# Reading the interface between a minibinder and ribonuclease H

The target is ribonuclease H from the fungus Plenodomus, a member of the enzyme family that cuts RNA in RNA–DNA hybrids. The site is an exposed strand edge, flanked by helices and the target's C-terminal tail.

Target sequence: MVFQVDGARRSNGYDNADGAAACVLLRRNRQPYLLWGRRLPNYPKPTNQRAELTAIVLALRNALLRDEELGIQTTLDITIESDSKYAIGYMTTWIHKWVQNGWINASGREVANQDLLEEAVDLEQRILDQNGEVEYKWIPRSQNVEADRYCNEVFETTSRSIL

Starting design, a 75-residue minibinder: MIKGGWYIILVFPDEEEAKEFLKAAREVYEEEFKDDPTFEIIALRRSGKNRVYIVGLREENANEIMRAARERLRR

Predicted complex (target, then binder):
């Protein structure tokens, strides 16, 4: 499964911010098939980093959900593509060290966004426990057009009930 | 705008399939979930020709509508 992810923060005209995150499941021909998105809650306060990490968490959660629909014997091979060097660097390099040292950064302080990173580690471990694999791949923003577009649609979509 | 909302967007080949899915999703909601006070779906709608939006406050509820609607259509 190949997911493209994007997260964004917008000023809402007050001292607060809005956040959104999206992940796009691609077909083999790289056309969008399914998208999951969410608006970030007000607390913790949305940041670009939180939005990007939320998008990775969405991809991992929905990869596991689709695996359950296919059965417990399915091998789950996941690629997550992101244009965030922050999110990719954290998931590929730093997160394994922080799990072992109790979530303390190089300055001796608690790692920012530990809650999202812990959730991502748990989900990744669940994929690995099912003999799956997870690859995190940085891509330039020009190659992340679908995820960016749908992330913006999450901001712009009104939730008027049609029911 | 709904803060903390969960969005699923399904992309269909054409408008007819999107309409069919939306009808199935609304029927499932009306038949199985609308009277359940713990099941929160905010919107079931189309946007454009070939897209269906499922919007809920909880991820599991949005995904359950998608699953049940697909089952009704025998996909």
């Amino acid at each position: 499964m190949v997911f493209q992810v994007d997260g964004a923060r917008r000023s809402n005209g007050y001292d607060n911010a809005d956040g959104a995150a999206a992940c796009v499941l691609l077909r083999r021909n790289r056309q969008p098939y399914l998208l999951w998105g969410r608006r970030l809650p007000n607390y913790p306060k949305p940041t670009n980093q939180r939005a990007e990490l939320t998008a990775i968490v969405l991809a991992l959660r929905n990869a596991l959900l689709r695996d359950e629909e296919l059965g417990i014997q399915t091998t789950l091979d996941i690629t997550i593509e992101s244009d965030s060097k922050y999110a990719i660097g954290y998931m590929t390099t730093w997160i394994h060290k922080w799990v072992q040292n109790g979530w303390i950064n190089a300055s001796g302080r608690e790692v920012a966004n530990q809650d999202l990173l812990e959730e991502a580690v748990d989900l990744e471990q669940r994929i690995l426990d099912q003999n799956g694999e997870v690859e995190y791949k940085w891509i330039p923003r020009s190659q992340n057009v679908e995820a960016d577009r749908y992330c913006n649609e999450v901001f712009e979509t009104t939730s008027r009930s049609i029911l | 705008m709904i803060k903390g909302g969960w969005y699923i967007i399904l992309v269909f080949p054409d408008e007819e399939e999107a309409k069919e899915f939306l009808k199935a999703a609304r029927e499932v909601y009306e038949e199985e979930f609308k009277d359940d006070p713990t099941f929160e779906i905010i919107a079931l709608r189309r946007s454009g020709k070939n897209r269906v939006y499922i919007v809920g406050l909880r991820e599991e509820n949005a995904n359950e509508i998608m699953r049940a609607a697909r089952e009704r259509l025998r996909r």

All structures and changes in binding described here are computational predictions, unconfirmed by measurement.

The binder's first strand starts out paired with the target strand carrying L35 and G37. Its second helix faces target W36, R61 and N62, while its first helix and second strand meet the tail. Edited residues always belong to the binder, and the residues they contact belong to the target.

## 1. V11S, Y53E and R70A

V11 grazes P32, Y33, L35 and Y150. Y53 hydrogen-bonds to E153 and rests on T157, while R70 hydrogen-bonds to Y33 and lies against L34, near positive R66. Do these edits make a weaker binder?

Yes, a weaker one is predicted, with no reliable pose. A glutamate at 53 may repel E153, though the other edits could also contribute.

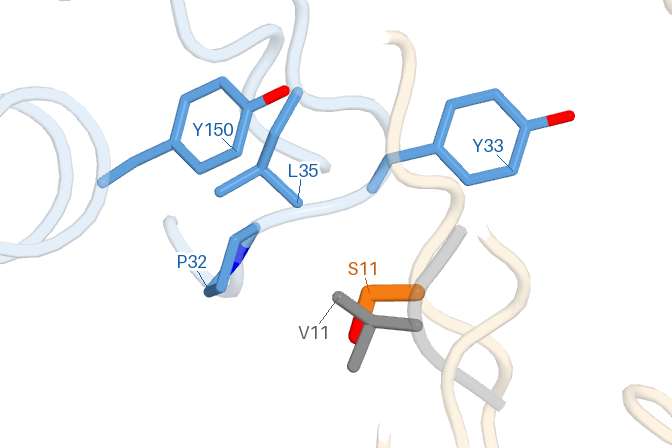
V11S beside target P32, Y33, L35 and Y150, with the old side chain gray, the new one orange and target residues blue. Throughout, dashed lines are the polar contacts of just the one model drawn; a bond that most other predictions lack is treated as absent in the text.

## 2. I8T, V11L and R45E

I8 rests on W36, V11 has the same light contacts, and R45 brushes T157 and R160. Would these edits help or hurt the interaction?

They are predicted to hurt, and the binder's placement becomes uncertain. Smaller, more polar threonine may cover the W36 ring less well than isoleucine.

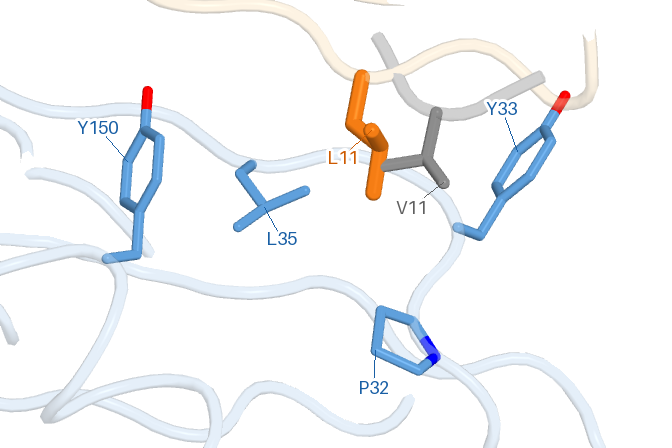
V11L with target P32, Y33, L35 and Y150.

## 3. G4N and E59N

G4, in a loop, skims R38, R39 and L40. E59, on the second helix, forms a salt bridge with R61 and a hydrogen bond with N62. Does this pair weaken or strengthen the grip?

It greatly weakens the modelled grip, leaving no dependable pose. Asparagine is shorter than glutamate and uncharged, so losing the R61 bridge is a plausible cause.

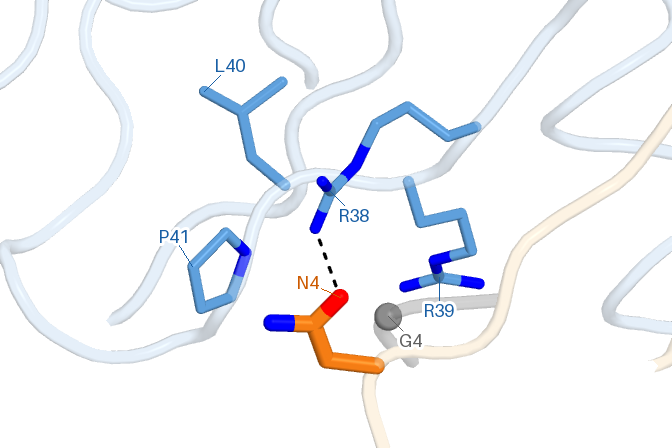
G4N with target R38, R39, L40 and P41.

## 4. I42A and E59I

I42 lies against S159 in the tail, and E59 engages R61 and N62. Is this variant a weaker binder?

Yes, by prediction, and its pose is unresolved. Isoleucine can make neither of E59's polar contacts, and alanine offers the tail less surface. Either could matter.

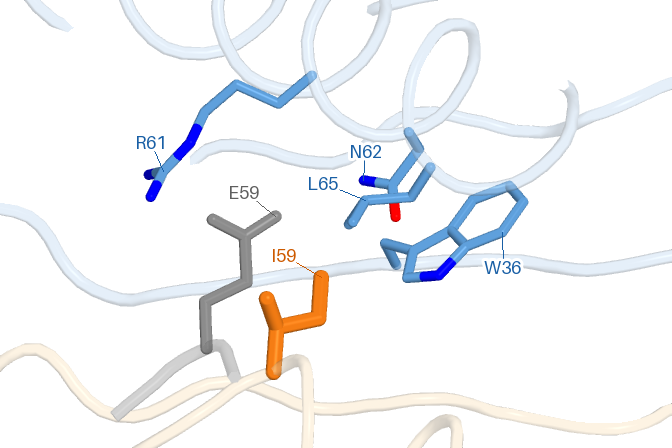
E59I with target W36, R61, N62 and L65.

## 5. M1Y, R45Q and R51E

M1 lightly meets R39, and R45 brushes T157 and R160. R51 packs against and hydrogen-bonds to Y150, bridges to E153, and sits near positive R149. Would the edits help or hurt?

Neither, really: predicted binding is about the same, and they are not kept. Y1 has no stable contact, Q45 grazes R160, and binder M66 settles on L34. E51 keeps the Y150 hydrogen bond and bridges to R149, but now neighbours negative E153. With both charges on this target helix, the reversal probably trades one attraction and repulsion for another.

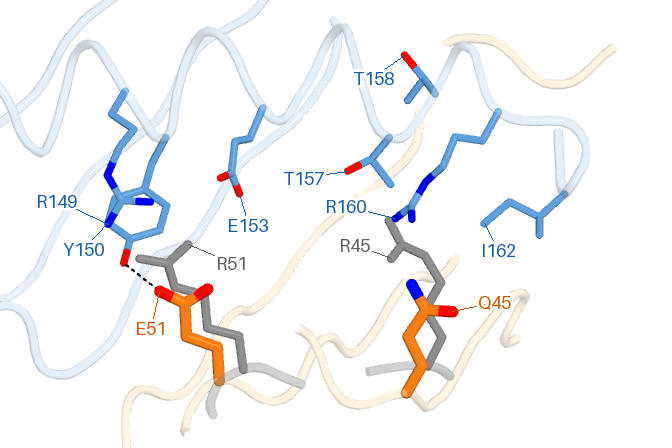
R51E and R45Q with target R149, Y150, E153, T157, T158, R160 and I162.

## 6. R26Q and L44M

R26 lies against I162 and L44 against L163, both at the tail's end. Does the grip weaken or strengthen?

It is predicted to weaken, with no trustworthy pose. These nonpolar tail residues may fit arginine's long stem and leucine's branched tip better than the replacements.

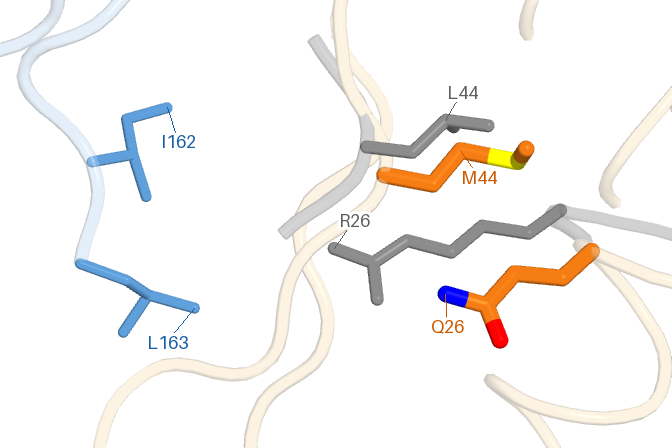
L44M and R26Q with target I162 and L163.

## 7. I8M and A43V

I8 sits on W36, and A43 only just reaches S161. Do these edits make binding weaker?

Yes, the computed binding is weaker and the placement doubtful. Both positions stay nonpolar, so shape may be the issue: methionine is long and flexible, and valine is bulkier than alanine.

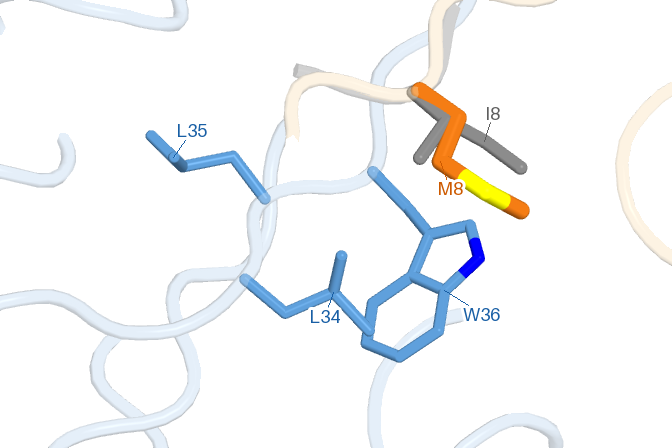
I8M with target L34, L35 and W36.

## 8. I8L, P13D and V55I

I8 rests on W36, while P13 and V55 have no lasting target contact. Would this set help or hurt?

It is predicted to help, and becomes the best design so far, carrying all three edits forward. L8 still covers W36, D13 has no steady partner, and I55 grazes T157. Binder N63 gains a hydrogen bond to N62 but leaves L65, and binder M66 meets L34. Leucine may suit W36 better than threonine or methionine, but no edit can be credited alone.

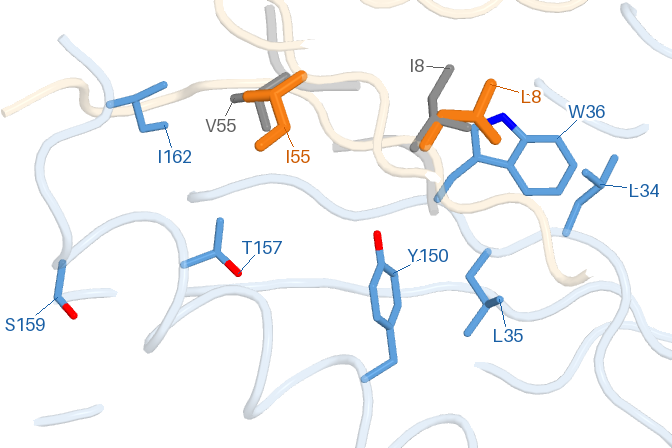
I8L and V55I with target L34, L35, W36, Y150, T157, S159 and I162.

## 9. M1Y, G4E and E59Q

In the best design so far, M1 lies on T158 and S159, G4 skims R39, and E59 engages R61 and N62. Do the edits weaken or strengthen the grip?

They weaken it sharply in the prediction, and no clear pose emerges. Glutamine has glutamate's length without its charge, which suggests that R61 needs an acidic partner. The loop edits remain possible contributors.

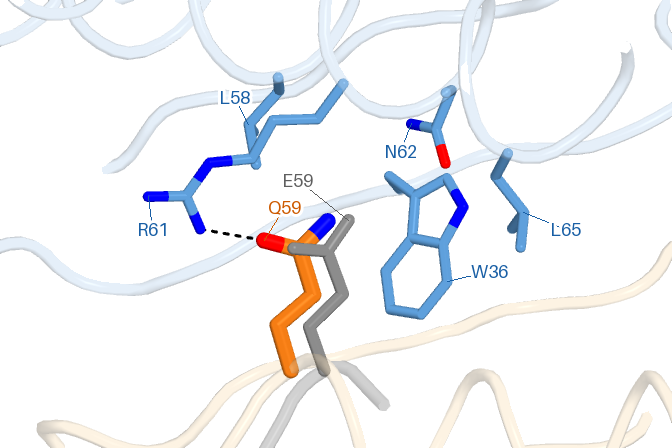
E59Q with target W36, L58, R61, N62 and L65.

## 10. I9M, L10P and M66G

I9 forms a backbone hydrogen bond with L35 and packs against L35 and Y150. L10 and M66 both contact L34. Is the result a weaker binder?

Yes, it is expected to be weaker. M9 keeps I9's contacts and P10 still meets L34, but G66 loses its hold. Binder R70 loses its Y33 hydrogen bond, while binder R51 gains a bridge to E146. Reduced cover on L34 may be responsible, and proline in a strand and glycine in a helix can also destabilize a fold.

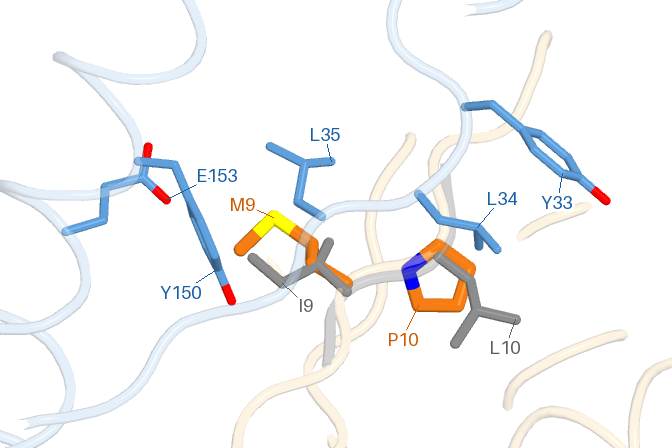
I9M and L10P with target Y33, L34, L35, Y150 and E153.

## 11. G4N and E59N

This pair is now made on the design carrying L8, D13 and I55, where G4 grazes R39 and E59 contacts R61 and N62. Would it help or hurt here?

It hurts badly in the model, again without a credible pose. The three retained edits apparently cannot make up for it, and the R61 bridge remains the likely loss.

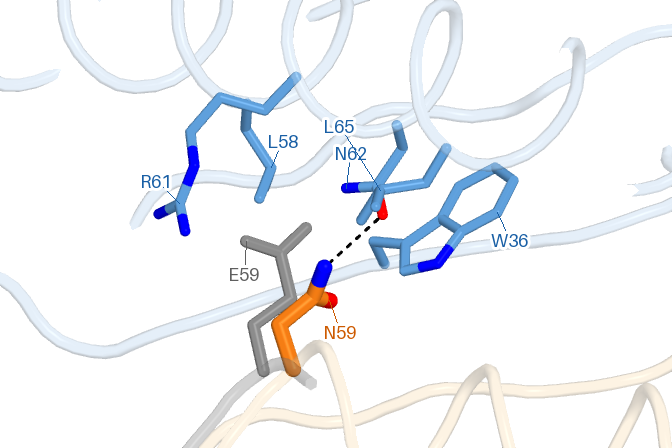
E59N with target W36, L58, R61, N62 and L65.

## 12. V11D and R67A

V11 now makes a backbone hydrogen bond with Y33, and R67 brushes E69. Does the grip weaken or strengthen?

The predicted grip is much weaker, and the pose uncertain. Aspartate favors strands poorly and would put a charge near P32, Y33 and L35. Variants with serine or leucine here also lost ground, so valine's compact, branched shape may matter, although it is never changed alone.

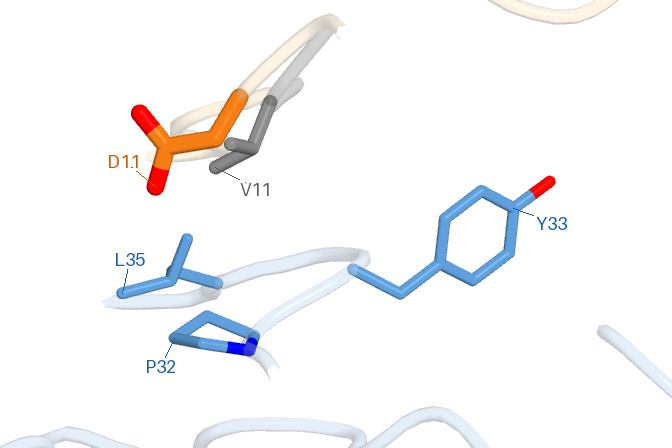
V11D, with the variant laid onto the earlier design's pose, beside target P32, Y33 and L35.

## 13. R45Q and R70Y

R45 skims T157. R70 hydrogen-bonds to Y33 and bridges to E69, close to positive R66. Do these edits give a weaker binder?

Yes, the prediction is for weaker binding. Q45 grazes R160, and Y70 finds no stable partner. R45Q appeared in the neutral fifth variant, so the loss of R70's polar contacts is the likelier explanation.

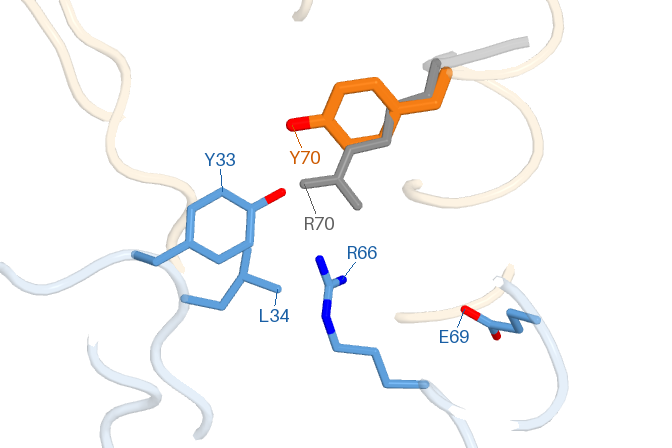
R70Y with target Y33, L34, R66 and E69.

## 14. G4N and Y53L

G4 lightly meets R39, and Y53 hydrogen-bonds to E153. Would this pair help or hurt?

It is predicted to help greatly, and both edits join the best design so far. N4 has no steady contact and L53 only brushes T157, so their own contacts do not explain the gain. Elsewhere, binder K3 gains a bridge to D18 and a hydrogen bond to N42, and binder V11 gains a backbone hydrogen bond to R27. Binder R70 loses its E69 bridge.

The binder may be seating itself differently. Since G4N is compatible with a large gain, E59N looks more responsible for variants 3 and 11.

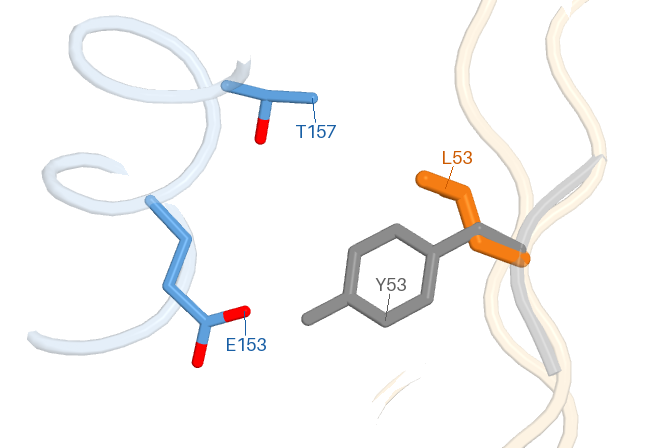
Y53L with target E153 and T157.

## 15. E59N and M66E

E59 bridges to R61, and M66 rests on L34. Do the edits weaken or strengthen the grip?

They weaken the computed grip severely, and the binder has no settled placement. The likely costs are losing R61's acidic partner and putting a charge against nonpolar L34.

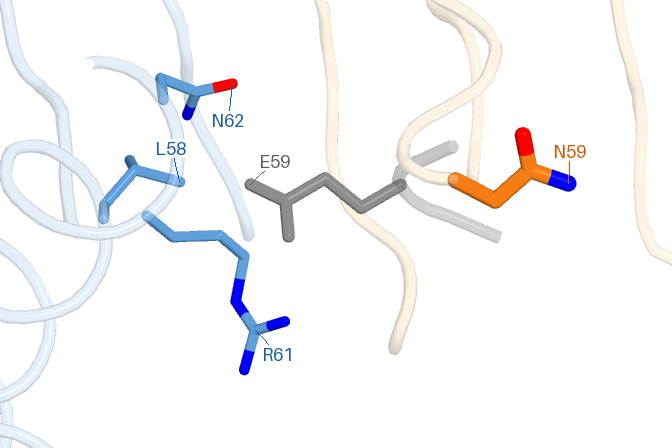
E59N with target L58, R61 and N62.

## 16. L10Y, Y29F and R67E

L10 contacts L34, Y29 lies on L163, and R67 rests against E68 and E69. Is this a weaker binder?

Yes, far weaker by prediction. Y10 reaches both Y33 and L34, and E67 bridges to R66 and meets L70, but F29 only grazes L163. The new contacts may not offset a looser hold on the tail and an acid placed near E68 and E69.

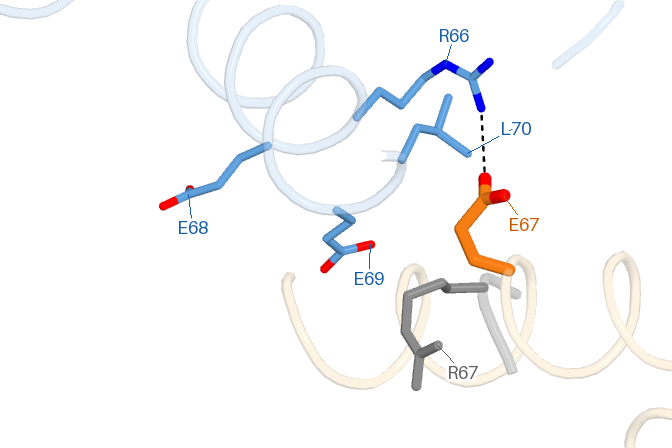
R67E with target R66, E68, E69 and L70.

## 17. K3E and L44K

K3 bridges to D18 and hydrogen-bonds to N42, near positive R39. L44 packs against L163. Would these edits help or hurt?

They are expected to hurt a great deal. E3 only skims R39, and K44 only skims L163. Binder Y29 also loses its packing on L163, though binder R46 gains a bridge to E153. Two anchors seem to loosen together: the charge pair at D18 and the nonpolar cover on the tail.

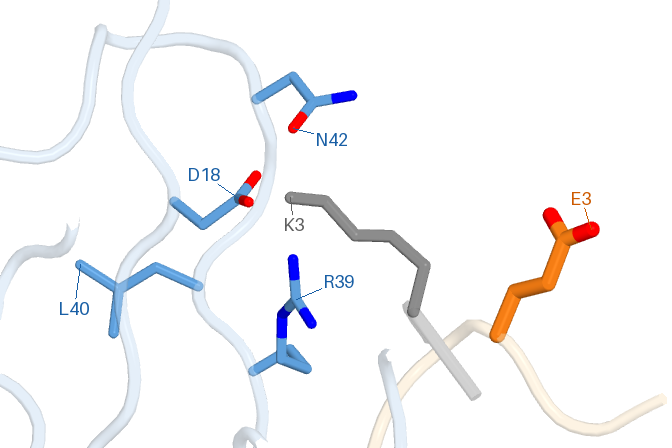
K3E with target D18, R39, L40 and N42.

## 18. W6D, E59N and L73A

W6 lies against R38 and L58, E59 bridges to R61, and L73 has no lasting target contact. Does the grip weaken or strengthen?

It is predicted to weaken greatly, with no convincing pose. Aspartate cannot supply tryptophan's broad packing surface, but E59N accompanies large losses elsewhere, so the cost of W6D is unclear.

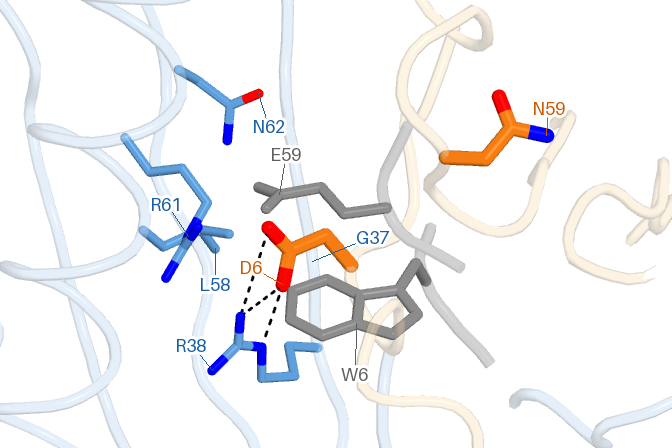
W6D and E59N with target G37, R38, L58, R61 and N62.

## What this target wants from a binder

The best design overall is variant 14, carrying G4N, I8L, P13D, Y53L and V55I. It is predicted to bind far better than the start, with a confidently modelled interface.

Final sequence: MIKNGWYLILVFDDEEEAKEFLKAAREVYEEEFKDDPTFEIIALRRSGKNRVLIIGLREENANEIMRAARERLRR

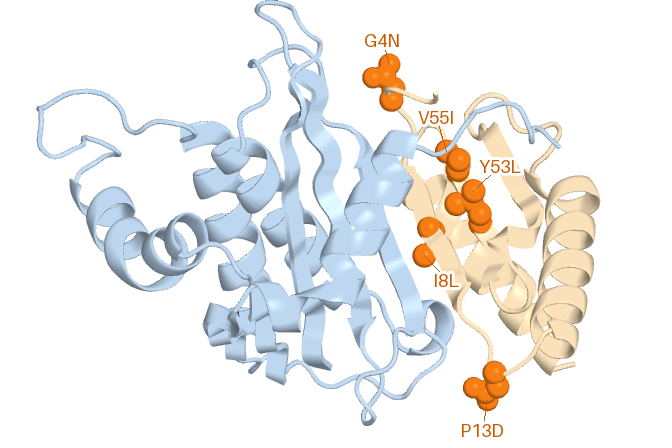
The final complex, with the target pale blue, the binder pale orange and side chains that differ from the start as orange spheres.

The predictions favor a binder strand whose backbone pairs with the target's edge, through Y7 to G37, I9 to L35 and V11 to Y33. Its side chains are aromatic or nonpolar: W6 on target R38 and L58, Y7 on V154 and T157, L8 on W36, I9 on L35 and Y150, L10 on L34, and a compact V11 by P32. Binder M66 adds cover on L34, while binder Y29 and L44 hold L163.

Around this core, the predictions favor matched polar partners. The best supported is binder E59 opposite target R61, since every variant replacing it fares worse. Binder K3 suits D18 and N42, and binder R70 supplies a hydrogen bond to Y33. Position 51 appears to accept either charge, and the tyrosine hydrogen bond at 53 seems dispensable.

The predictions argue against neutralizing E59, reversing the charge at 3 or 67, putting charges at nonpolar positions 6, 11, 44 or 66, and introducing proline into the pairing strand. Because every variant combines edits, these preferences are inferences from patterns across the variants.